The target is a bacterial VOC domain-containing protein.

Target sequence: MELTDGVWPDVLPAVEVRIARPTDNLADVVEFYCGALGLPELYRTSGDGYEVVMIGLPGDRYHLEFTSHESGSPGRAPTDENLLVFYFTTAEQMFDVVTRLGERGHKPVELDNPWWREHGALAFPDPDNWRIVLMPNPVPLAG

Starting minibinder sequence: MSESDSEDEASEEQLEALGSIIFFLGGLQEKVNSGEASEEEVKKFKILKEHYSEQGILDEAFELAKNSDDERAKEIIKATKKLMAQ

Predicted starting complex, target first:
């Protein structure tokens, strides 16, 4: 079974998904996701005390948005298991990213769920302690 | 026994995932040890080996391969031992 790219079930006919997070660490978050991880910065704007950065995710219809307000935008992860997971076609492709993160001083942390470690994943905290999980192989969605 | 069969399937999936990591690192290690690795490859090896060792994933691969009948298990054990020794 294959999912048609960009198509949702008829009962949820959305066309794009955005994951938006507040942050008091906007510069560091952008450096982490764009500089270190390599995601593209798509858009940046400011007004009414806000600064907003939109960052692309794989698949062209997915975005991260970070918002900072001058009065404060607490964005600390509420648990150690708030994850954004990237699956790679090959472990070698993942390793290029891990190497770049390591060259910039980012070190992996252990996750509470052992499944990630047992499948060779590495998890890196972003500046707000949200965890980016890098998976060395895709998980088939079709059987 | 269904739990036993389910564990065997998960172990094979895990072995495939961990095996690919071990073989890639093992290949890099051989290149580094022979002096044929580029400066970039040496850095890549050092970073990756440190991370996979400190996260216990080399140990995980070793234990999983030890308990497997898969043909790849013996090579995974051999490669993992070399990685853990250095």
């Amino acid at each position: 079974m294959e999912l048609t790219d960009g198509v949702w079930p008829d009962v949820l006919p959305a066309v794009e998904v955005r994951i938006a997070r507040p942050t008091d660490n906007l510069a560091d978050v952008v450096e982490f996701y764009c500089g270190a991880l390599g995601l593209p910065e798509l858009y940046r704007t400011s007004g009414d005390g806000y600064e907003v950065v939109m960052i692309g995710l794989p698949g062209d219809r997915y975005h991260l948005e970070f918002t900072s307000h001058e009065s404060g935008s607490p964005g600390r992860a509420p648990t150690d298991e708030n994850l954004l997971v990237f699956y790679f076609t090959t472990a070698e492709q993942m390793f290029d990213v891990v190497t770049r993160l390591g060259e910039r001083g980012h070190k992996p942390v252990e996750l509470d769920n052992p499944w990630w470690r047992e499948h060779g994943a590495l998890a890196f905290p972003d500046p707000d302690n949200w965890r980016i999980v890098l998976m060395p192989n895709p998980v088939p969605l079709a059987g | 026994m269904s739990e036993s069969d389910s564990e065997d399937e998960a172990s094979e999936e895990q072995l495939e995932a961990l095996g690919s990591i071990i073989f890639f690192l093992g290949g890099l290690q051989e290149k580094v040890n022979s002096g044929e690795a580029s400066e970039e490859e040496v850095k890549k090896f050092k970073i990756l080996k440190e991370h996979y060792s400190e996260q216990g994933i080399l140990d995980e691969a070793f234990e999983l391969a030890k308990n497997s009948d898969d043909e790849r298990a013996k090579e995974i054990i051999k490669a993992t031992k070399k990685l853990m020794a250095q």

All structures and binding effects described here are computed predictions, not experimental measurements.

## Variant 1: E13T, I57A, S68L

The binder's Ile57, in helix 3, rests against target Arg117 and Gly120. Its Glu13 only grazes target His119, and Ser68 is off the interface. Computed binding goes down. Ala57 no longer reaches the target, Thr13 remains marginal and Leu68 adds no contact. The lost isoleucine packing is the likeliest cause, though it isn't isolated here.

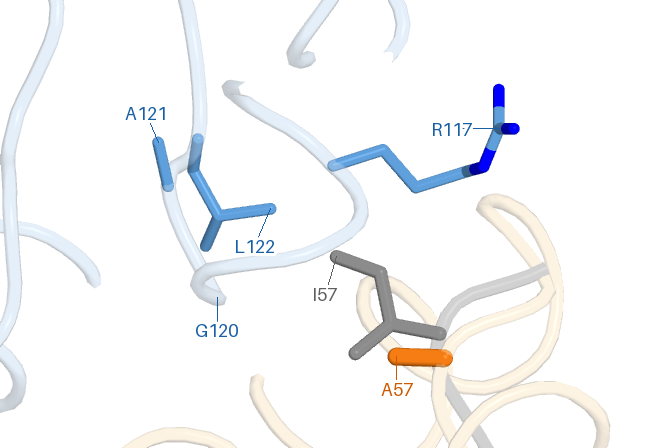
I57A near target Arg117 and Gly120, with the old side chain in gray, the new one in orange and target residues in blue. Each close-up shows one of several predicted models, with close polar atoms joined by dashes; the text follows the consensus of the predictions, so the two can differ.

## Variant 2: I57W

The same isoleucine, lying against target Arg117 and Gly120, becomes tryptophan. Predicted binding is much weaker. Trp57 keeps those partners and hydrogen-bonds to the Arg117 backbone, but binder Gln55 loses touch with target Leu122. The bulky ring may disturb the neighboring packing.

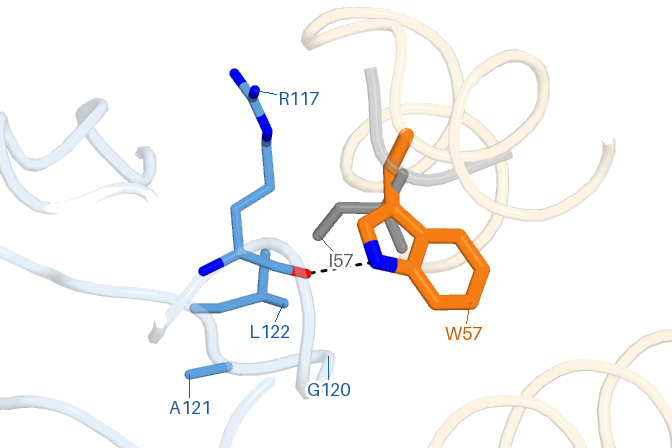
I57W beside target Arg117, Gly120, Ala121 and Leu122.

## Variant 3: Y52F

Binder Tyr52, in helix 2, contacts target Phe95, Gly120 and Leu122 and hydrogen-bonds to the Gly120 backbone. The variant outperforms the start in silico and becomes the working design.

Phe52 gives up that bond and sits among target Met94, Phe95 and Leu122. Nearby, binder Ile57 reaches Leu122 and Gln55 hydrogen-bonds to the target's Glu110 backbone. Burying a hydroxyl means stripping away its water, so this greasy patch probably prefers a plain ring.

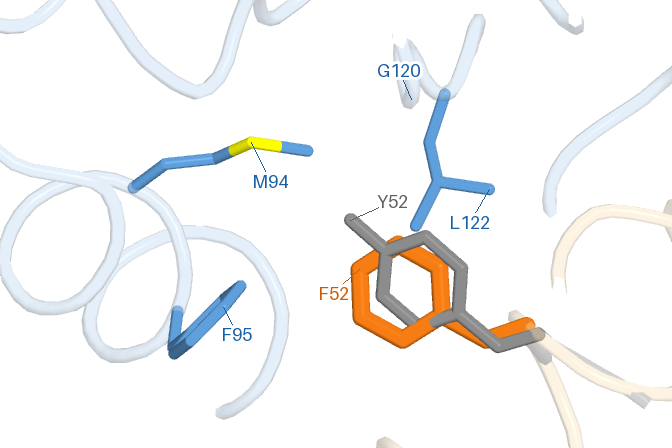
Y52F among target Met94, Phe95, Gly120 and Leu122.

## Variant 4: E13N, F52I, I57Q

In the working design, Glu13 touches target Pro140, Phe52 meets Met94, Phe95 and Leu122, and Ile57 meets Gly120 and Leu122. This variant is expected to be a far weaker binder. Asn13 retains Pro140, but Ile52 loses Met94, and Gln57 trades Leu122 for hydrogen bonds to the target backbone at Arg117 and Ala121. Those bonds apparently cannot make up for poorer hydrophobic packing.

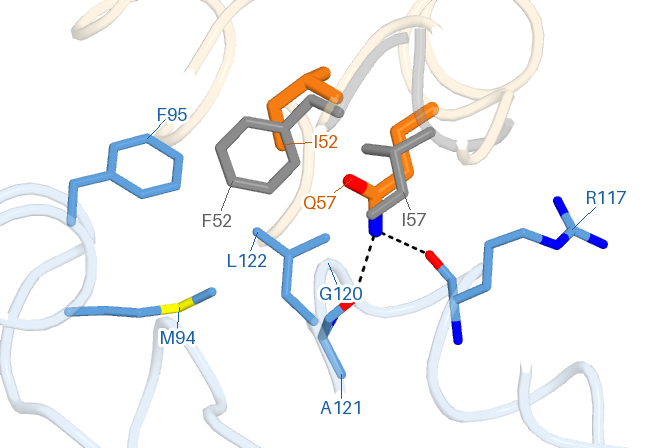
I57Q and F52I with target Met94, Phe95, Arg117, Ala121 and Leu122.

## Variant 5: L18T, H51A, F52Y

Binder Leu18 skims the target's Arg117 to Gly120 stretch, His51 leans on Pro108, and Phe52 occupies the Met94 patch. The combination underperforms in silico. Thr18 stays peripheral and Ala51 still touches Pro108. Tyr52 regains its Gly120 hydrogen bond while losing Met94, so undoing Y52F plausibly explains at least part of the drop.

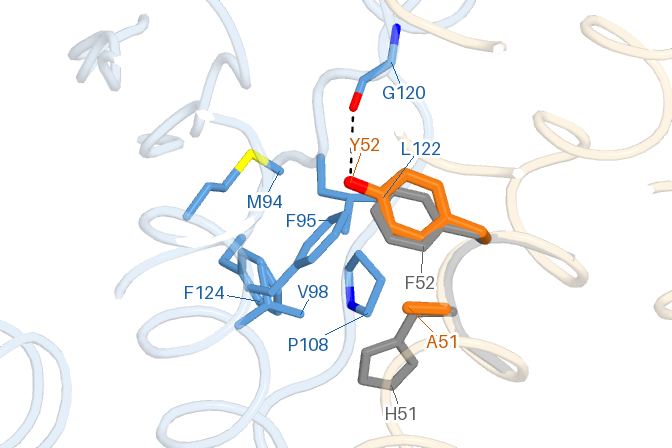
F52Y and H51A near target Met94, Phe95, Pro108, Gly120 and Leu122.

## Variant 6: A10E, H51F, M84F

Of these binder residues, only His51 makes a lasting contact, with target Pro108. Predicted binding is stronger, and all three mutations join the working design.

Phe51 spreads across target Val98, Gly102, Lys107, Pro108 and Phe124. Glu10 hydrogen-bonds to target His119, binder Glu50 forms a salt bridge with Lys107, and Phe84 stays off the interface. A nonpolar ring filling a largely hydrophobic site is the most appealing explanation, but Glu10 could share the credit.

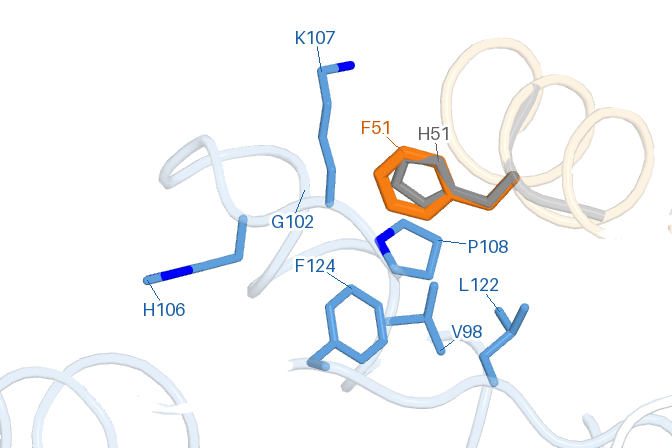
H51F with target Val98, Gly102, Lys107, Pro108 and Phe124.

## Variant 7: E60H

Binder Glu60 forms a salt bridge with target Arg117 but also lies close to the negative Glu118. Computed binding is essentially unchanged, so the glutamate stays. His60 touches only Glu118, and losing an attraction and a repulsion together may roughly cancel out.

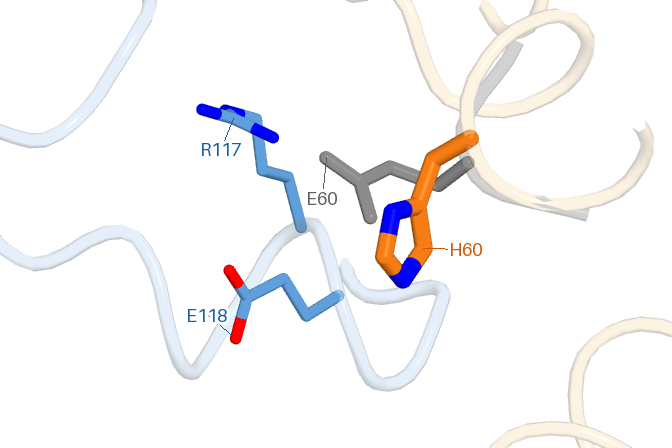
E60H beside target Arg117 and Glu118.

## Variant 8: F24L, L48A, E50F

Binder Phe24 lies against target Glu92 and Phe95, Leu48 against Phe95 and Val98, and Glu50 pairs with Lys107. The variant performs about the same in silico and is not kept. Leu24 preserves the old contacts and adds target Ala91, Ala48 holds only Phe95, and Phe50 leaves the interface. Neither the Leu48 contact with Val98 nor the salt bridge looks essential, although offsetting effects are possible.

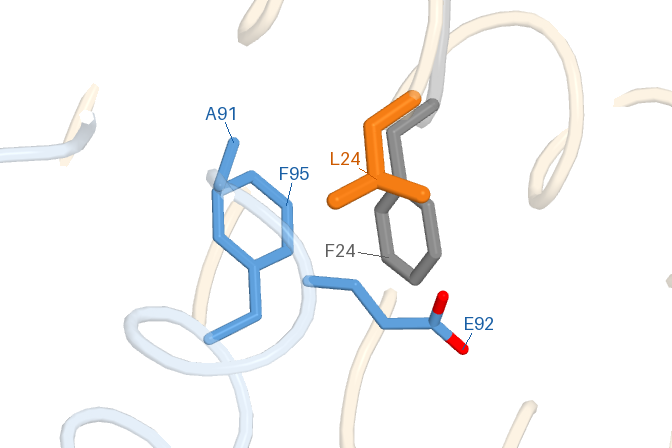
F24L against target Ala91, Glu92 and Phe95.

## Variant 9: F24L, K44N, E50D

The Phe24 and Glu50 positions change again, now alongside binder Lys44, which runs along target Phe95 and Thr99 and forms a salt bridge with Asp96. Computed binding goes down sharply. The binder shifts on the target, Asn44 only brushes Thr99 and Gly102, and Asp50 misses Lys107. Since variant 8 tolerates both Leu24 and the loss of the Lys107 pairing, losing the long, positive Lys44 is the main suspect, though Asp50 may contribute.

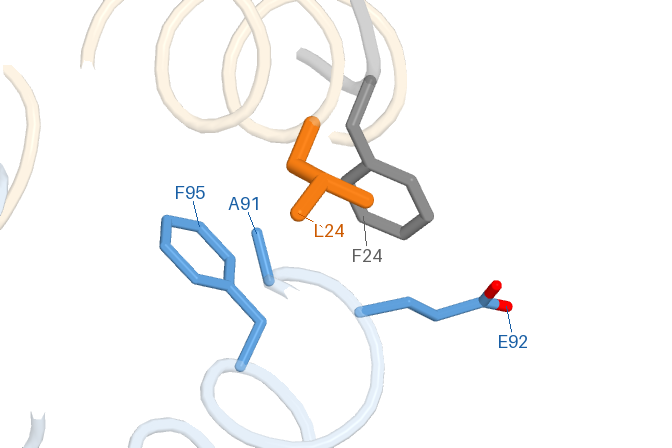
F24L near target Ala91, Glu92 and Phe95.

## Variant 10: F62Y

Binder Phe62 sits in helix 3 without engaging the target. Predicted binding holds level, and the working design stands. Tyr62 doesn't engage it either, so the hydroxyl has no interface role.

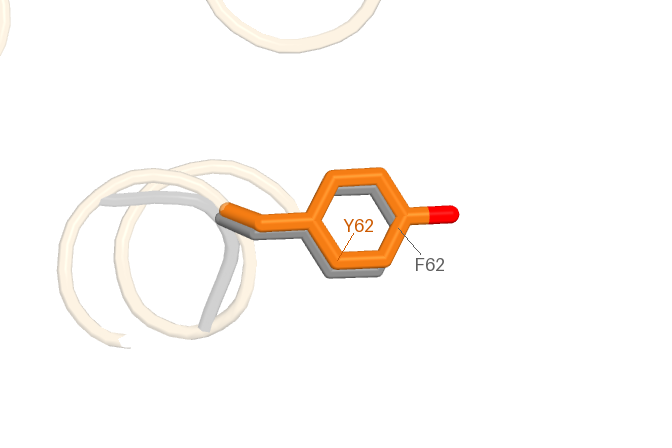
F62Y, with no target residue near enough to draw.

## Variant 11: Q55L

Binder Gln55 touches target Pro108, Val109 and Leu122 and hydrogen-bonds to the Glu110 backbone. The variant is expected to bind about as well, and Gln55 is retained. Leu55 covers the same residues without the hydrogen bond, suggesting that nonpolar contact can stand in for it.

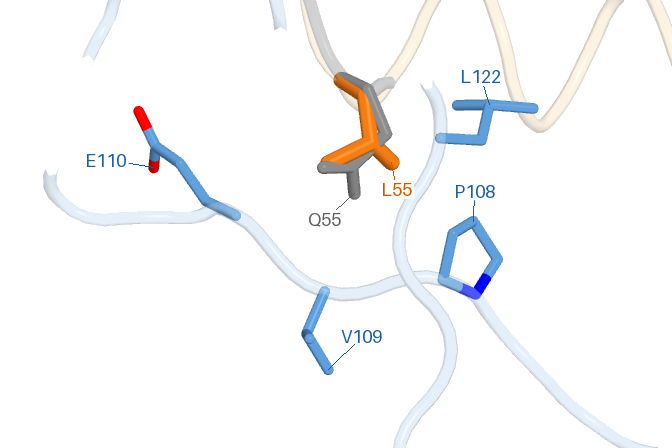
Q55L with target Pro108, Val109, Glu110 and Leu122.

## Variant 12: I47S, F52K, E60M

Binder Ile47 lies across target Thr99, Gly102 and Glu103, Phe52 fills the Met94 patch, and Glu60 pairs with Arg117. The variant underperforms badly in silico. The complex cannot be modelled reliably, so the new contacts are unknown. Putting a charged lysine in a hydrophobic site while shrinking Ile47 is a plausible cause.

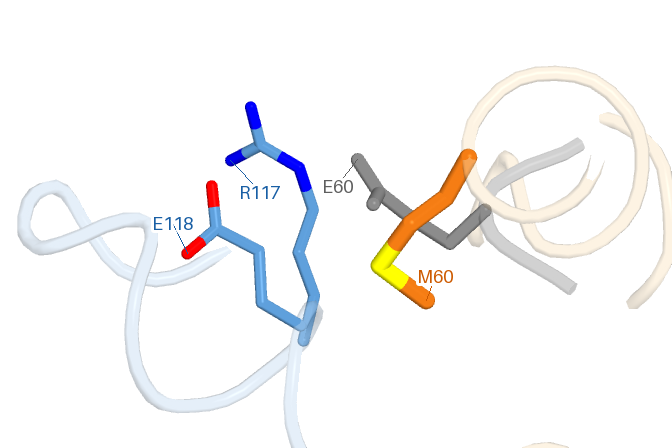
E60M near target Arg117 and Glu118.

## Variant 13: M1G

Met1, at the binder's N-terminus, has no lasting contact with the target. Computed binding stays about where it is, and the mutation is not adopted. Gly1 is equally uninvolved.

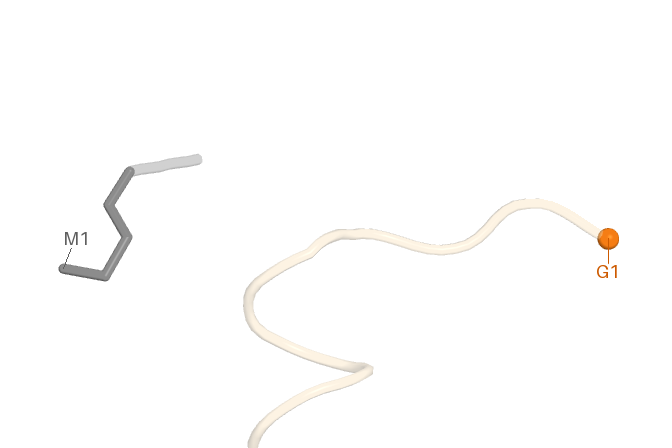
M1G, with the old binder overlaid on the new pose and no target residue close enough to show.

## Variant 14: L48D, F52W, I57T

Binder Leu48 touches target Phe95 and Val98, Phe52 sits in the adjoining patch, and Ile57 meets Arg117, Gly120 and Leu122. Predicted binding is far weaker. Asp48 hydrogen-bonds to target Thr99 but puts a charge beside Phe95, and Thr57 hardly reaches the target. Trp52 extends to target Gly120 and Ala121, while binder Gln55 loses its Glu110 bond. Buried charge, crowding and lost packing could each contribute.

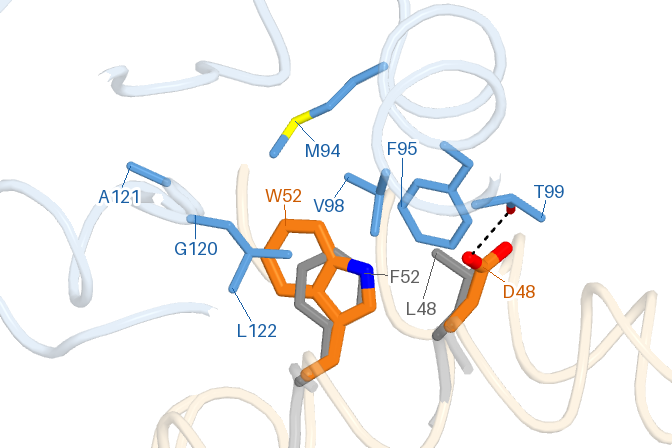
F52W and L48D with target Met94, Phe95, Val98, Thr99 and Leu122.

## Variant 15: Q14M, Q55E, E60D

Binder Gln14 and Gln55 hydrogen-bond to the target backbone at Glu118 and Glu110, respectively, and Glu60 pairs with Arg117. This variant is expected to be a weaker binder. Asp60 keeps the salt bridge, but both glutamine bonds disappear and Glu55 loses target Val109, despite new bonds from the binder's backbone to Arg117. Leucine is tolerated at 55, so the charge there may matter more than the missing bond. Met14 could also be responsible.

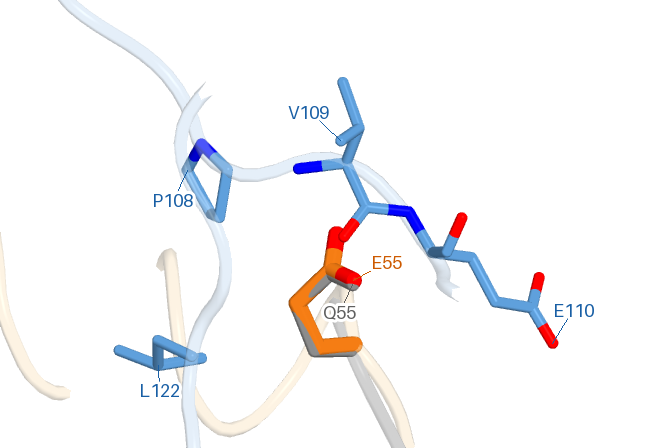
Q55E near target Pro108, Val109, Glu110 and Leu122.

## Variant 16: I47Q, L48F, E50D

Binder Ile47 and Leu48 lie along the target helix from Phe95 to Glu103, and Glu50 pairs with Lys107. Computed binding falls steeply. Gln47 retains only Gly102, Phe48 keeps the leucine's partners, and Asp50 again misses Lys107. Binder Lys44 also loses its salt bridge to Asp96, as in variant 9. A poorer fit along this helix seems likely, but both variants also carry E50D.

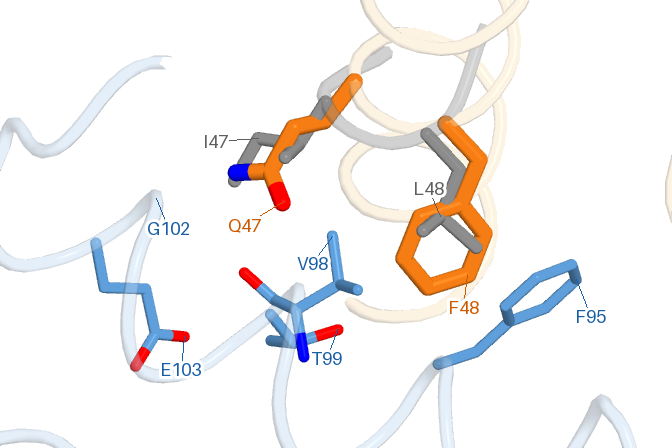
I47Q and L48F along target Phe95, Val98, Thr99, Gly102 and Glu103.

## What the target wants

The best design overall is variant 6, which carries A10E, H51F, Y52F and M84F and is predicted to bind more strongly than the start.

Final sequence: MSESDSEDEESEEQLEALGSIIFFLGGLQEKVNSGEASEEEVKKFKILKEFFSEQGILDEAFELAKNSDDERAKEIIKATKKLFAQ

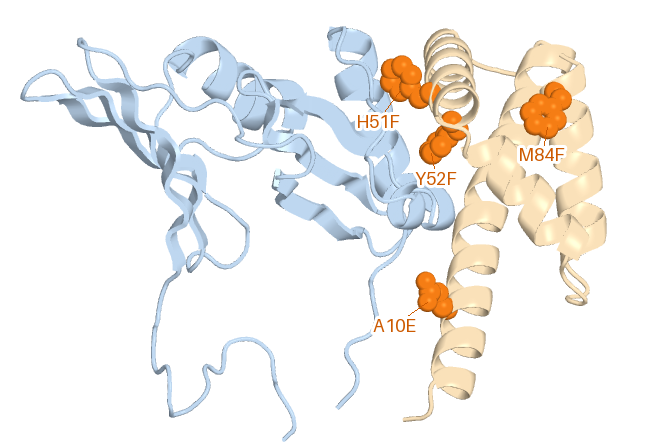
The final complex, with the target in pale blue, the binder in pale orange and side chains that differ from the start as orange spheres.

The predictions favor a hydrophobic center on binder helix 2. The clearest preference is phenylalanine over tyrosine at 52, against target Met94, Phe95 and Leu122. Phenylalanine at 51, against Val98, Pro108 and Phe124, also appears favorable. Isoleucine is the best residue tried at 57, and Ile47 and the Lys44 pairing with target Asp96 look worth keeping, though both are only changed in combinations.

Binder Ile21 and Phe24 also cover target Phe95, while Glu10 and Gln14 provide hydrogen bonds at His119 and Glu118. There appears to be room for leucine at 24 or 55 and histidine at 60.

The predictions argue against a bulky ring at 57 and, less directly, against small or polar residues at 47 and 57, charges at 48, 52 or 55, and aspartate at 50. On this surface, they generally favor well-fitted nonpolar packing over an extra hydrogen bond.